Mutating an antibody Fv against 4a-hydroxytetrahydrobiopterin dehydratase

The target is 4a-hydroxytetrahydrobiopterin dehydratase from Piscirickettsiaceae, or possibly one domain of it: MSPKWKQRDKAGTLEARYEFASFDVLREFLDEVAEVAETVGHHPNLSFGREHVSVIIYAHEQSGLSDIDFALAQGIDGALLKVTQETAE

The starting Fv, with heavy (H:) and light (L:) chains each numbered sequentially, is: VH: QVQLVQSGAEVKETGESLNISCKVSGNSFSKSIYSWVRQMPGNGLEWMGRIDLRFPLINYRPSFQGHVTISADKSTSTAYLQWRSLKASDTAMYYCARAIRIRRGRGPLEKYEMIWGQGTMVTVSS VL: EIVMTQSPLTLPVTPGAPASISCRSSQSLLLYNGDSNLDWYLQKPGQSPQLLIYLASNRYSGVPDRFSGSGSGTDFTLKISRVEAEDVGVYYCMQSNFYTDFGQGTRLEIK

This is the structural model for those sequences.
Amino acid sequence: MSPKWKQRDKAGTLEARYEFASFDVLREFLDEVAEVAETVGHHPNLSFGREHVSVIIYAHEQSGLSDIDFALAQGIDGALLKVTQETAE
Amino acid sequence: QVQLVQSGAEVKETGESLNISCKVSGNSFSKSIYSWVRQMPGNGLEWMGRIDLRFPLINYRPSFQGHVTISADKSTSTAYLQWRSLKASDTAMYYCARAIRIRRGRGPLEKYEMIWGQGTMVTVSS
Amino acid sequence: EIVMTQSPLTLPVTPGAPASISCRSSQSLLLYNGDSNLDWYLQKPGQSPQLLIYLASNRYSGVPDRFSGSGSGTDFTLKISRVEAEDVGVYYCMQSNFYTDFGQGTRLEIK
Repeated sequence: MSPKWKQRDKAGTLEARYEFASFDVLREFLDEVAEVAETVGHHPNLSFGREHVSVIIYAHEQSGLSDIDFALAQGIDGALLKVTQETAE
Repeated sequence: QVQLVQSGAEVKETGESLNISCKVSGNSFSKSIYSWVRQMPGNGLEWMGRIDLRFPLINYRPSFQGHVTISADKSTSTAYLQWRSLKASDTAMYYCARAIRIRRGRGPLEKYEMIWGQGTMVTVSS
Repeated sequence: EIVMTQSPLTLPVTPGAPASISCRSSQSLLLYNGDSNLDWYLQKPGQSPQLLIYLASNRYSGVPDRFSGSGSGTDFTLKISRVEAEDVGVYYCMQSNFYTDFGQGTRLEIK
């Protein structure tokens, strides 16, 4: 989970904001996040503008944040890298 | 093949509420993006907004924000466009449309295509 | 939002003659990869719109090769090399970004 994630244990949320140079890259990011959410089995709450996406992950379990929430956050960080990375492996 | 079948024509009066529907055949309803497009009599196409069911995420053209509500029911594979209080200027044909990814050759996703429903005519008398 | 301006708004054409429709956007439609995010739709009388051209110049599956698109950035053209009776309808350019924006439409008429 990258440093841009803010963990709010009281609210049971993970929160982040992603910035983009253009909307076409932002749209690719949304497509990748959708794949991550499906794979993890947990979905984020999103809002977006022309050059940003704000993300809130609510705790999946009533007891608070758990491994699935952090896995989702980590997957979303990976989605950002995938759409902004200039170098392939 | 995916098909979008819209609810039938409506004749209403100003101030009444209305909910029109767009039923989607086939799988993957909850993994897709749906738009509503208005066409006033004798006029062109006007995008109203979209719902991305993958999240969900709803985006309205500002002129429609607060006047209409876009929603969906995953259990019935149906998208909705709703008015709480109709105006005479709401008289129009309304289309729902599903976004489908278009690729050029074998590359990554290039573009979204809209696949259209047959339209729902709404007539609002004062 | 991006204003999409088409010309002409009405286009009478003799059968078999060529036709040309212009679309200009208020902002560049260039994507990072150099493609222009501009589509052309045809709405035949009494029908829903159908896709003709995507990314400025690519013919959609099943679209006759008499239709072609060109242009980049803010200035785009749809051409029909030989107009047929079945081509009658209203042509729209469209972009889909944060919003989706259509041109005003160009009504192609047989004359």

All structures and binding outcomes here are computer predictions, not measurements.

1. Carrying L:G34D, the modelled complex appears far less stable than with the starting Fv, our initial working design. This CDR-L1 glycine has no steady contact with the target, yet the mutant finds no reliable pose. The contacts do not explain the loss; the loop may need glycine's flexibility.

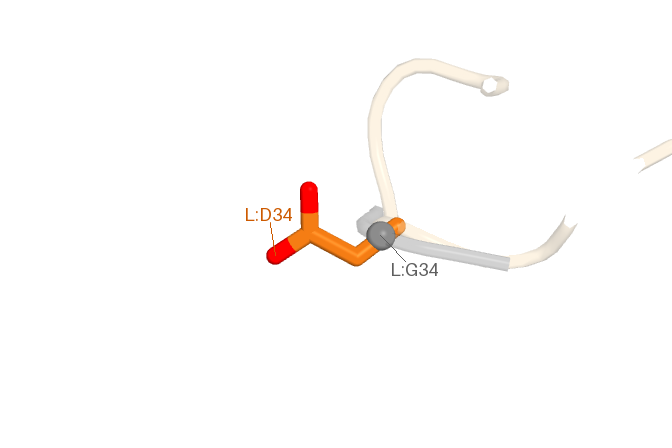
L:G34D on the earlier pose, with the old side chain gray and the new one orange; target residues, blue in the close-ups, are too distant to appear. In every panel, a dashed line is a polar contact in that particular model; some don't hold up in repeat predictions, and the text doesn't count them.

2. Against the target, H:F55P + H:L57R + H:L109F is predicted to perform far worse than the working design. In CDR-H2, H:F55 rests on target L30, A34 and L46, and H:L57 on L46 and F48, while H:L109 in CDR-H3 only grazes D31. No dependable pose remains. Removing a ring and adding charge probably suit this hydrophobic patch poorly, though the mutations cannot be separated.

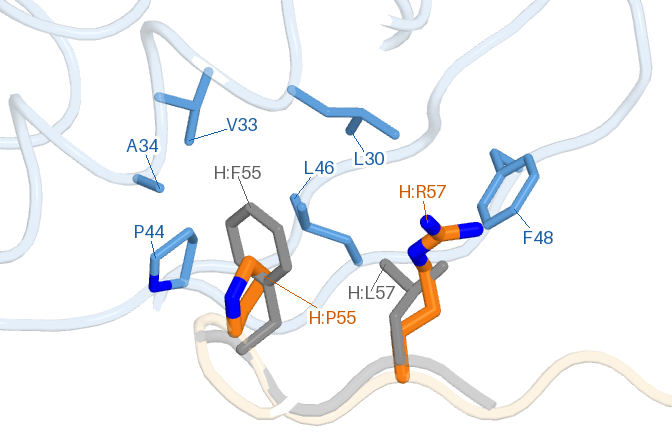
H:F55P and H:L57R on the earlier pose, with target L30, A34, L46 and F48.

3. Following H:R54N + H:L57Y + H:Y112D, the target is expected to be bound far more weakly, and the pose becomes uncertain. In the working design, H:R54 of CDR-H2 forms a salt bridge with target D31, and H:Y112 of CDR-H3 hydrogen-bonds to it. The mutant removes a positive charge and adds a negative one near this aspartate, a plausible cost, although the bulkier H:Y57 could also contribute.

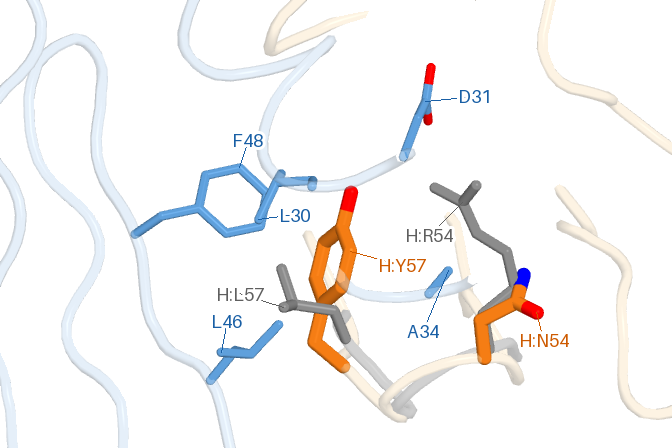
H:R54N and H:L57Y beside target L30, D31, A34, L46 and F48.

4. With H:R54Q + L:L31K + L:F98Y, the predicted complex is far less stable and has no settled pose. Glutamine cannot keep the salt bridge to target D31. Lysine replaces a CDR-L1 leucine lying against D24, and tyrosine adds a hydroxyl to the CDR-L3 ring that meets F23, F48, G49 and R50. Any of these could be responsible.

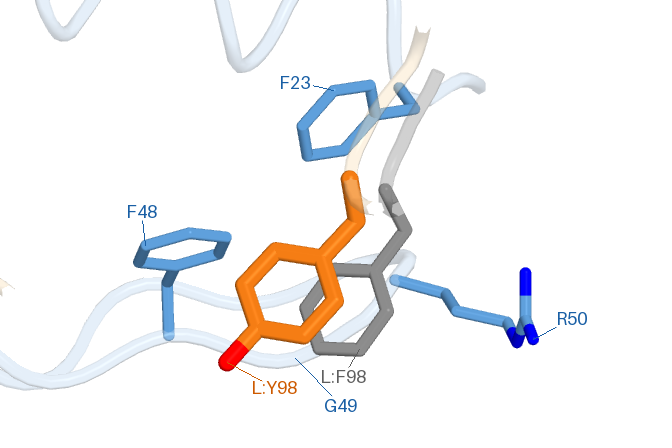
L:F98Y on the earlier pose, with target F23, F48, G49 and R50.

5. The L:Y99P mutant is predicted to perform worse than the working design. The tyrosine only brushes target R50, but with proline the Fv cannot be placed reliably. Proline restricts the backbone, so it may distort CDR-L3 next to the well-packed L:F98.

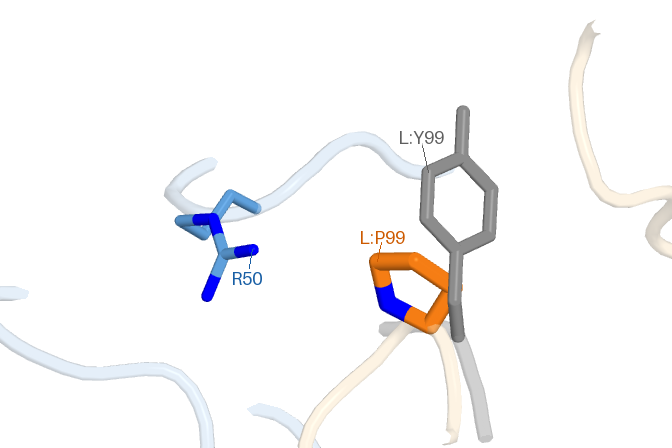
L:Y99P near target R50.

6. After L:Y32D, the target is expected to be bound less well, with no clear pose. L:Y32 in CDR-L1 makes a backbone hydrogen bond with target D24. Aspartate brings a negative charge toward an already acidic helix, so repulsion is a likely explanation.

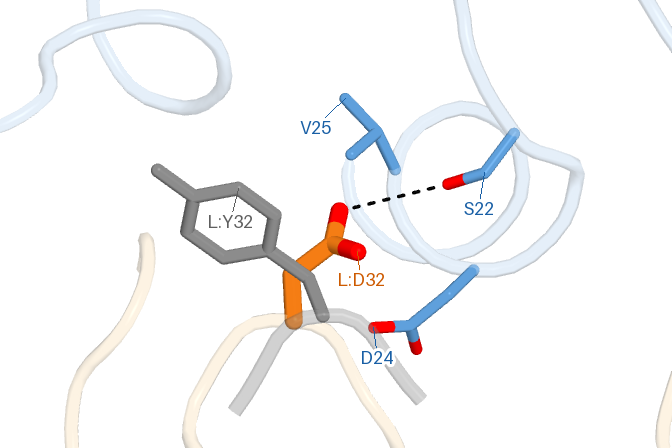
L:Y32D beside target S22, D24 and V25.

7. Carrying H:F55H, the modelled complex appears far less stable and loses its defined pose. Histidine keeps a ring but is smaller and more polar than phenylalanine. This single mutation suggests that the patch formed by target L30, A34 and L46 needs a nonpolar partner.

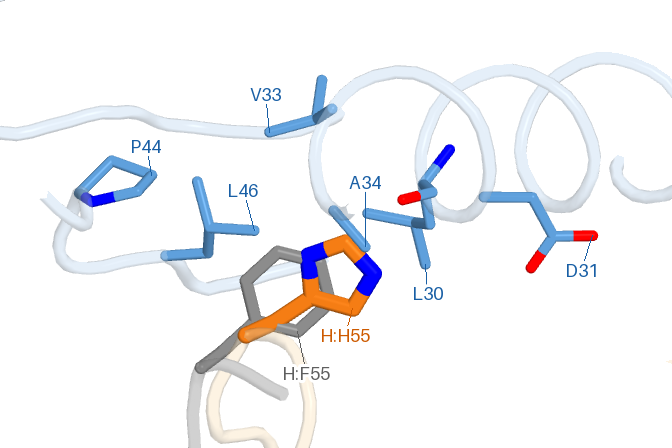
H:F55H on the earlier pose, with target L30, V33, A34 and L46.

8. Against the target, H:S32Y + H:R101Y + L:S96N is predicted to perform better, and it becomes the working design. H:32 in CDR-H1 makes no steady contact before or after, and L:96 in CDR-L3 keeps its backbone hydrogen bond with target R27. In CDR-H3, H:101 gives up a salt bridge to D31, and H:Y112 loses its hold on R27 and D31. Meanwhile H:L57 gains packing on L30, and H:R106 on E86. The new packing may outweigh the losses, but no single mutation can be credited.

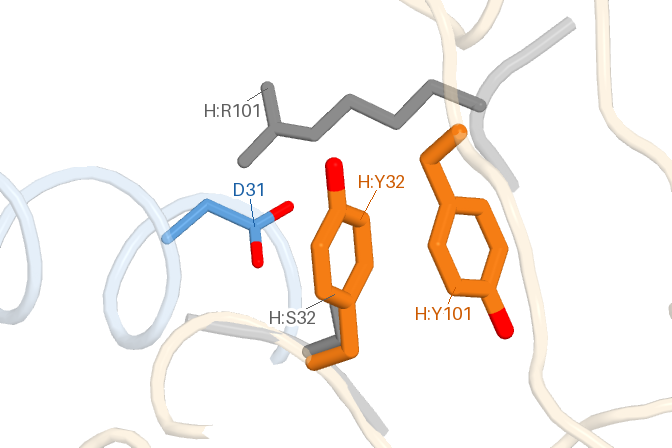
H:R101Y and H:S32Y with target D31.

9. Following L:T100N, predicted binding is far weaker than for the working design. This CDR-L3 threonine has no steady target contact, yet the mutant lacks a trustworthy pose. The contacts offer no explanation, though threonine may support the loop's shape.

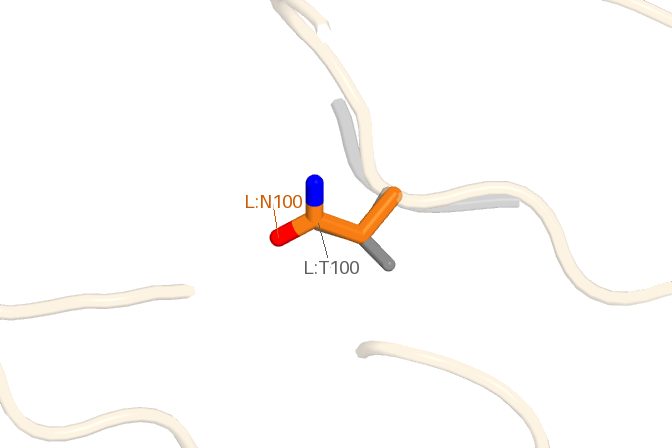
L:T100N, with no target residue near enough to draw.

10. With H:R103H + H:R106T + L:L31I, the modelled complex appears far less stable. In CDR-H3, H:103 trades packing on target D31 for glancing contact with E28 and E32, and H:106 lets go of E86. L:I31 still meets D24, but the pose shifts, costing H:R54 its packing on D31 and H:L57 its packing on L30. Losing arginines that face an acidic surface is a plausible cause.

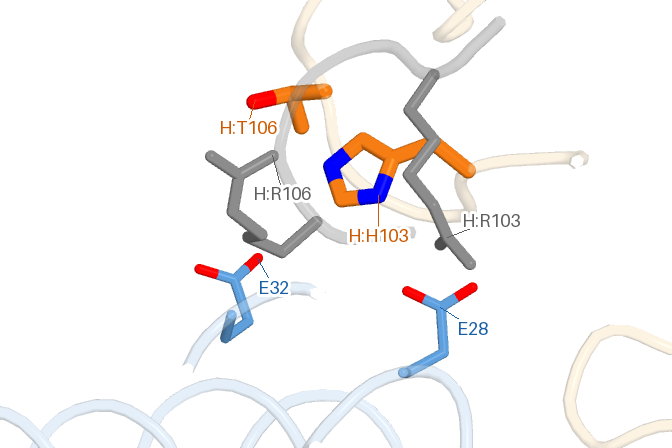
H:R106T and H:R103H, with the old binder laid onto the new pose, near target E28 and E32.

11. The H:I58K mutant is predicted to perform better and is carried forward as the working design. The CDR-H2 isoleucine has no steady target contact, and lysine only skims target F48. So little contact does not account for the gain; a more polar residue may simply suit this part of the loop.

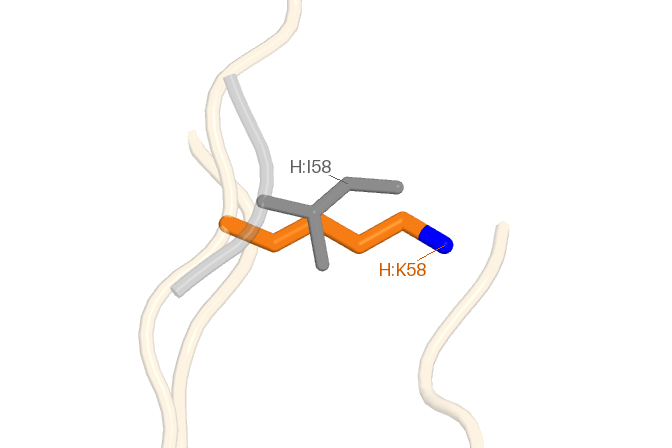
H:I58K, with no target residue near enough to draw.

12. After L:N97G, the target is expected to be bound better, and this mutant becomes the working design. The CDR-L3 asparagine packs against target F23, whereas glycine only lightly touches F23 and R27. Since contact decreases, the benefit may come from relieved crowding or a freer backbone beside L:F98.

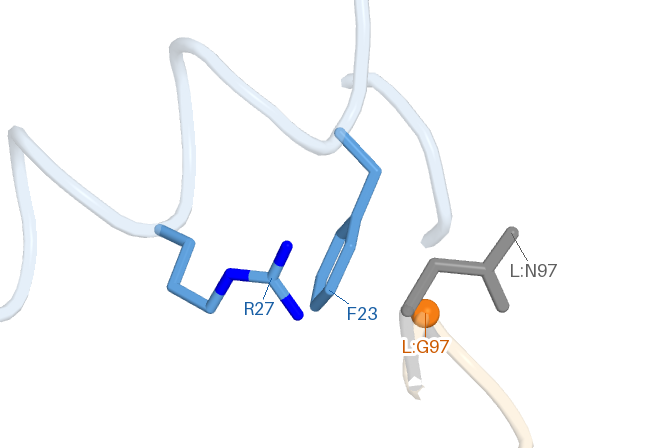
L:N97G beside target F23 and R27.

13. Carrying H:L57V + L:L31P + L:N96D, the modelled complex appears less stable than with the working design. Leucine at H:57 spans target L30, L46, S47 and F48, but the shorter valine reaches only F48. L:P31 still meets D24, and H:R106 loses its packing on E89. L:D96 keeps the backbone hydrogen bond and adds a salt bridge with R27, which apparently cannot offset the losses.

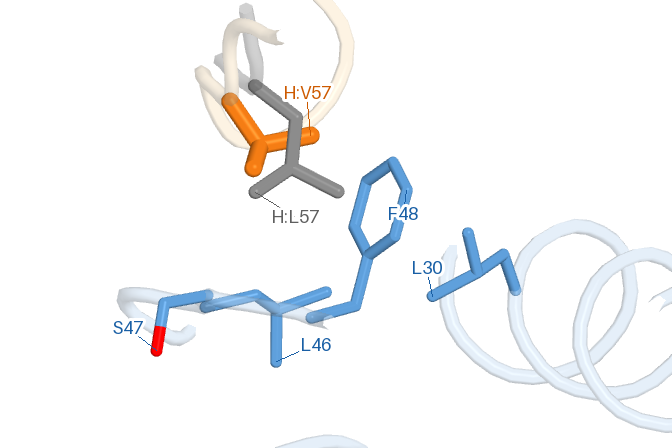
H:L57V with target L30, L46, S47 and F48.

14. Against the target, H:K58H is predicted to perform on par with the working design, which keeps its lysine. Both side chains make only marginal contact with target F48. Their equivalence suggests that a full positive charge is unnecessary here.

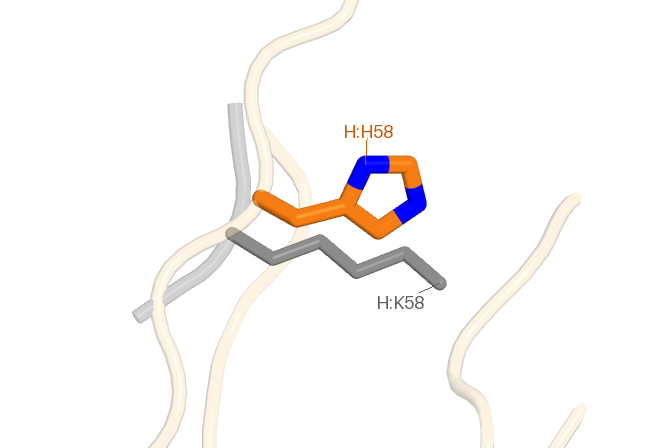
H:K58H, with no target residue near enough to draw.

15. Following H:F55Y + H:N59G + H:R106M, the target is expected to be bound far more weakly, without a convincing pose. Tyrosine brings a hydroxyl to the patch of target L30, V33, A34 and L46. Glycine removes a CDR-H2 side chain resting on F48, and methionine cannot reproduce arginine's hydrogen bond to the E89 backbone. A cost from added polarity would agree with mutant 7, but it is not isolated here.

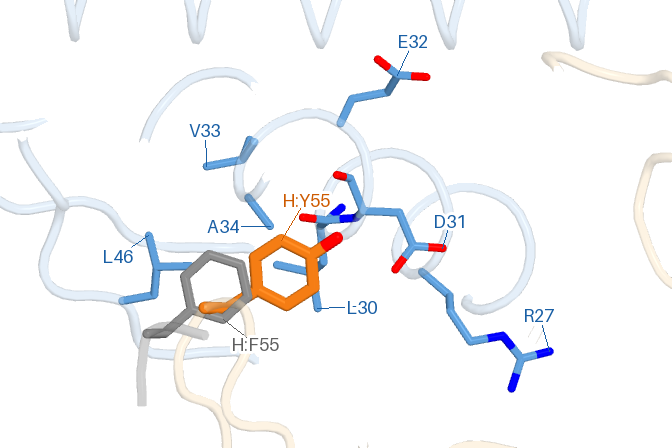
H:F55Y on the earlier pose, with target L30, V33, A34 and L46.

16. With H:L57N + H:G105D + L:L31N, the predicted complex is far less stable and its pose is unresolved. Polar asparagines replace the leucines that cover target F48 and D24. Aspartate replaces a CDR-H3 glycine that skirts E28 and E86. Lost packing and charge repulsion may both contribute.

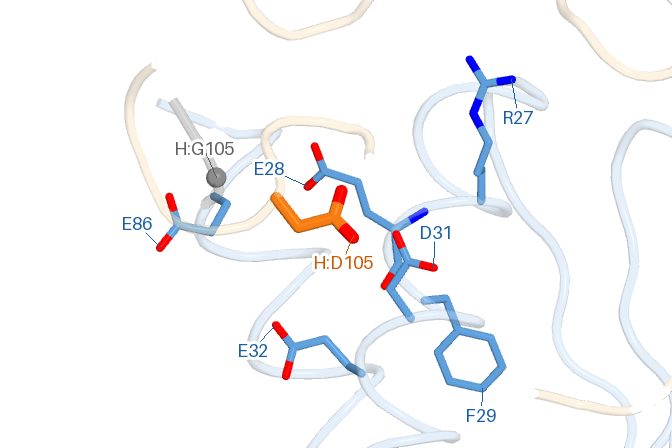
H:G105D on the earlier pose, with target E28, D31, E32 and E86.

17. The L:L31P mutant is predicted to perform far worse than the working design. Packing on target D24 fades to a light touch and the pose shifts. H:R106 leaves E89 for a hydrogen bond to the K82 backbone, and L:Y32 loses T87. Leucine may help hold CDR-L1 in position. Mutant 13 contains the same proline but suffers less, so its cost seems to depend on context.

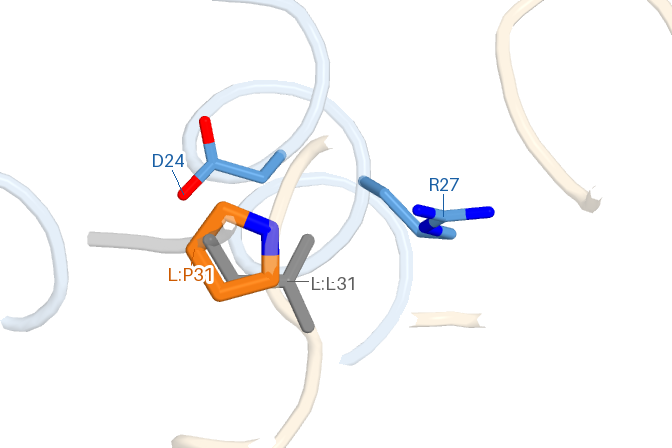
L:L31P beside target D24 and R27.

18. After H:R54V + H:R103N + H:R104K, expected binding is far weaker, and no credible pose emerges. Valine cannot form the salt bridge from H:54 to target D31. In CDR-H3, H:R103 only grazes E28, while H:R104 pairs with E35, a bond that lysine might preserve. Reduced positive charge against this acidic helix probably matters, though the individual effects are unknown.

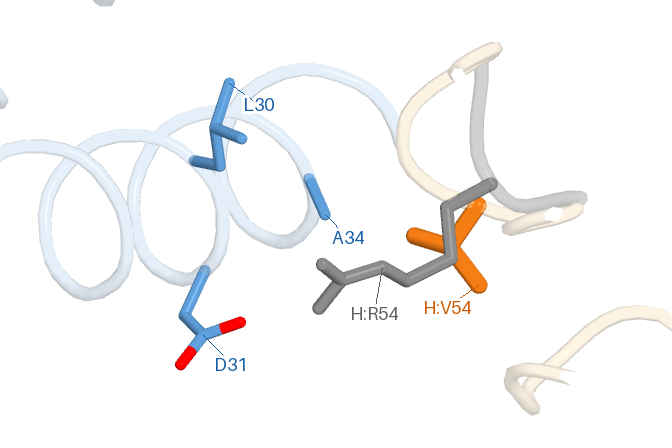
H:R54V on the earlier pose, with target L30, D31 and A34.

The best design is mutant 12, which carries H:S32Y + H:I58K + H:R101Y + L:S96N + L:N97G. It is predicted to bind far better than the starting Fv, with a confidently modelled interface.

Its sequence is: VH: QVQLVQSGAEVKETGESLNISCKVSGNSFSKYIYSWVRQMPGNGLEWMGRIDLRFPLKNYRPSFQGHVTISADKSTSTAYLQWRSLKASDTAMYYCARAIYIRRGRGPLEKYEMIWGQGTMVTVSS VL: EIVMTQSPLTLPVTPGAPASISCRSSQSLLLYNGDSNLDWYLQKPGQSPQLLIYLASNRYSGVPDRFSGSGSGTDFTLKISRVEAEDVGVYYCMQNGFYTDFGQGTRLEIK

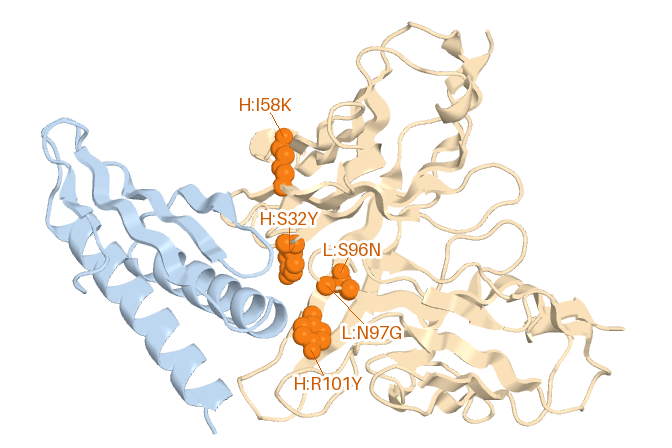
The final complex, with the target pale blue, the binder pale orange and the side chains that differ from the start as orange spheres.

For this target, the predictions favor nonpolar cover where its helices meet its strand. H:F55 lies on target L30, V33, A34 and L46, H:L57 reaches from L30 to F48, and L:F98 sits against F23 and F48, with H:N59 also meeting F48. They also favor arginines facing the acidic surface: H:R54 at D31, H:R104 at E35 and H:R106 at E89. Apart from H:F55, these preferences rest on modelled contacts and combined mutations.

In the light chain, the predictions favor L:L31 and L:Y32 against target D24, with the tyrosine also hydrogen-bonding to E28, and they retain the backbone bond from L:96 to R27. Glycine is preferred to asparagine at L:97, and lysine or histidine to isoleucine at H:58. They disfavor polar residues on the hydrophobic patch, acidic residues facing the acidic helix, and proline at L:31 or L:99. They also favor leaving L:G34 and L:T100 in place, even though neither steadily touches the target.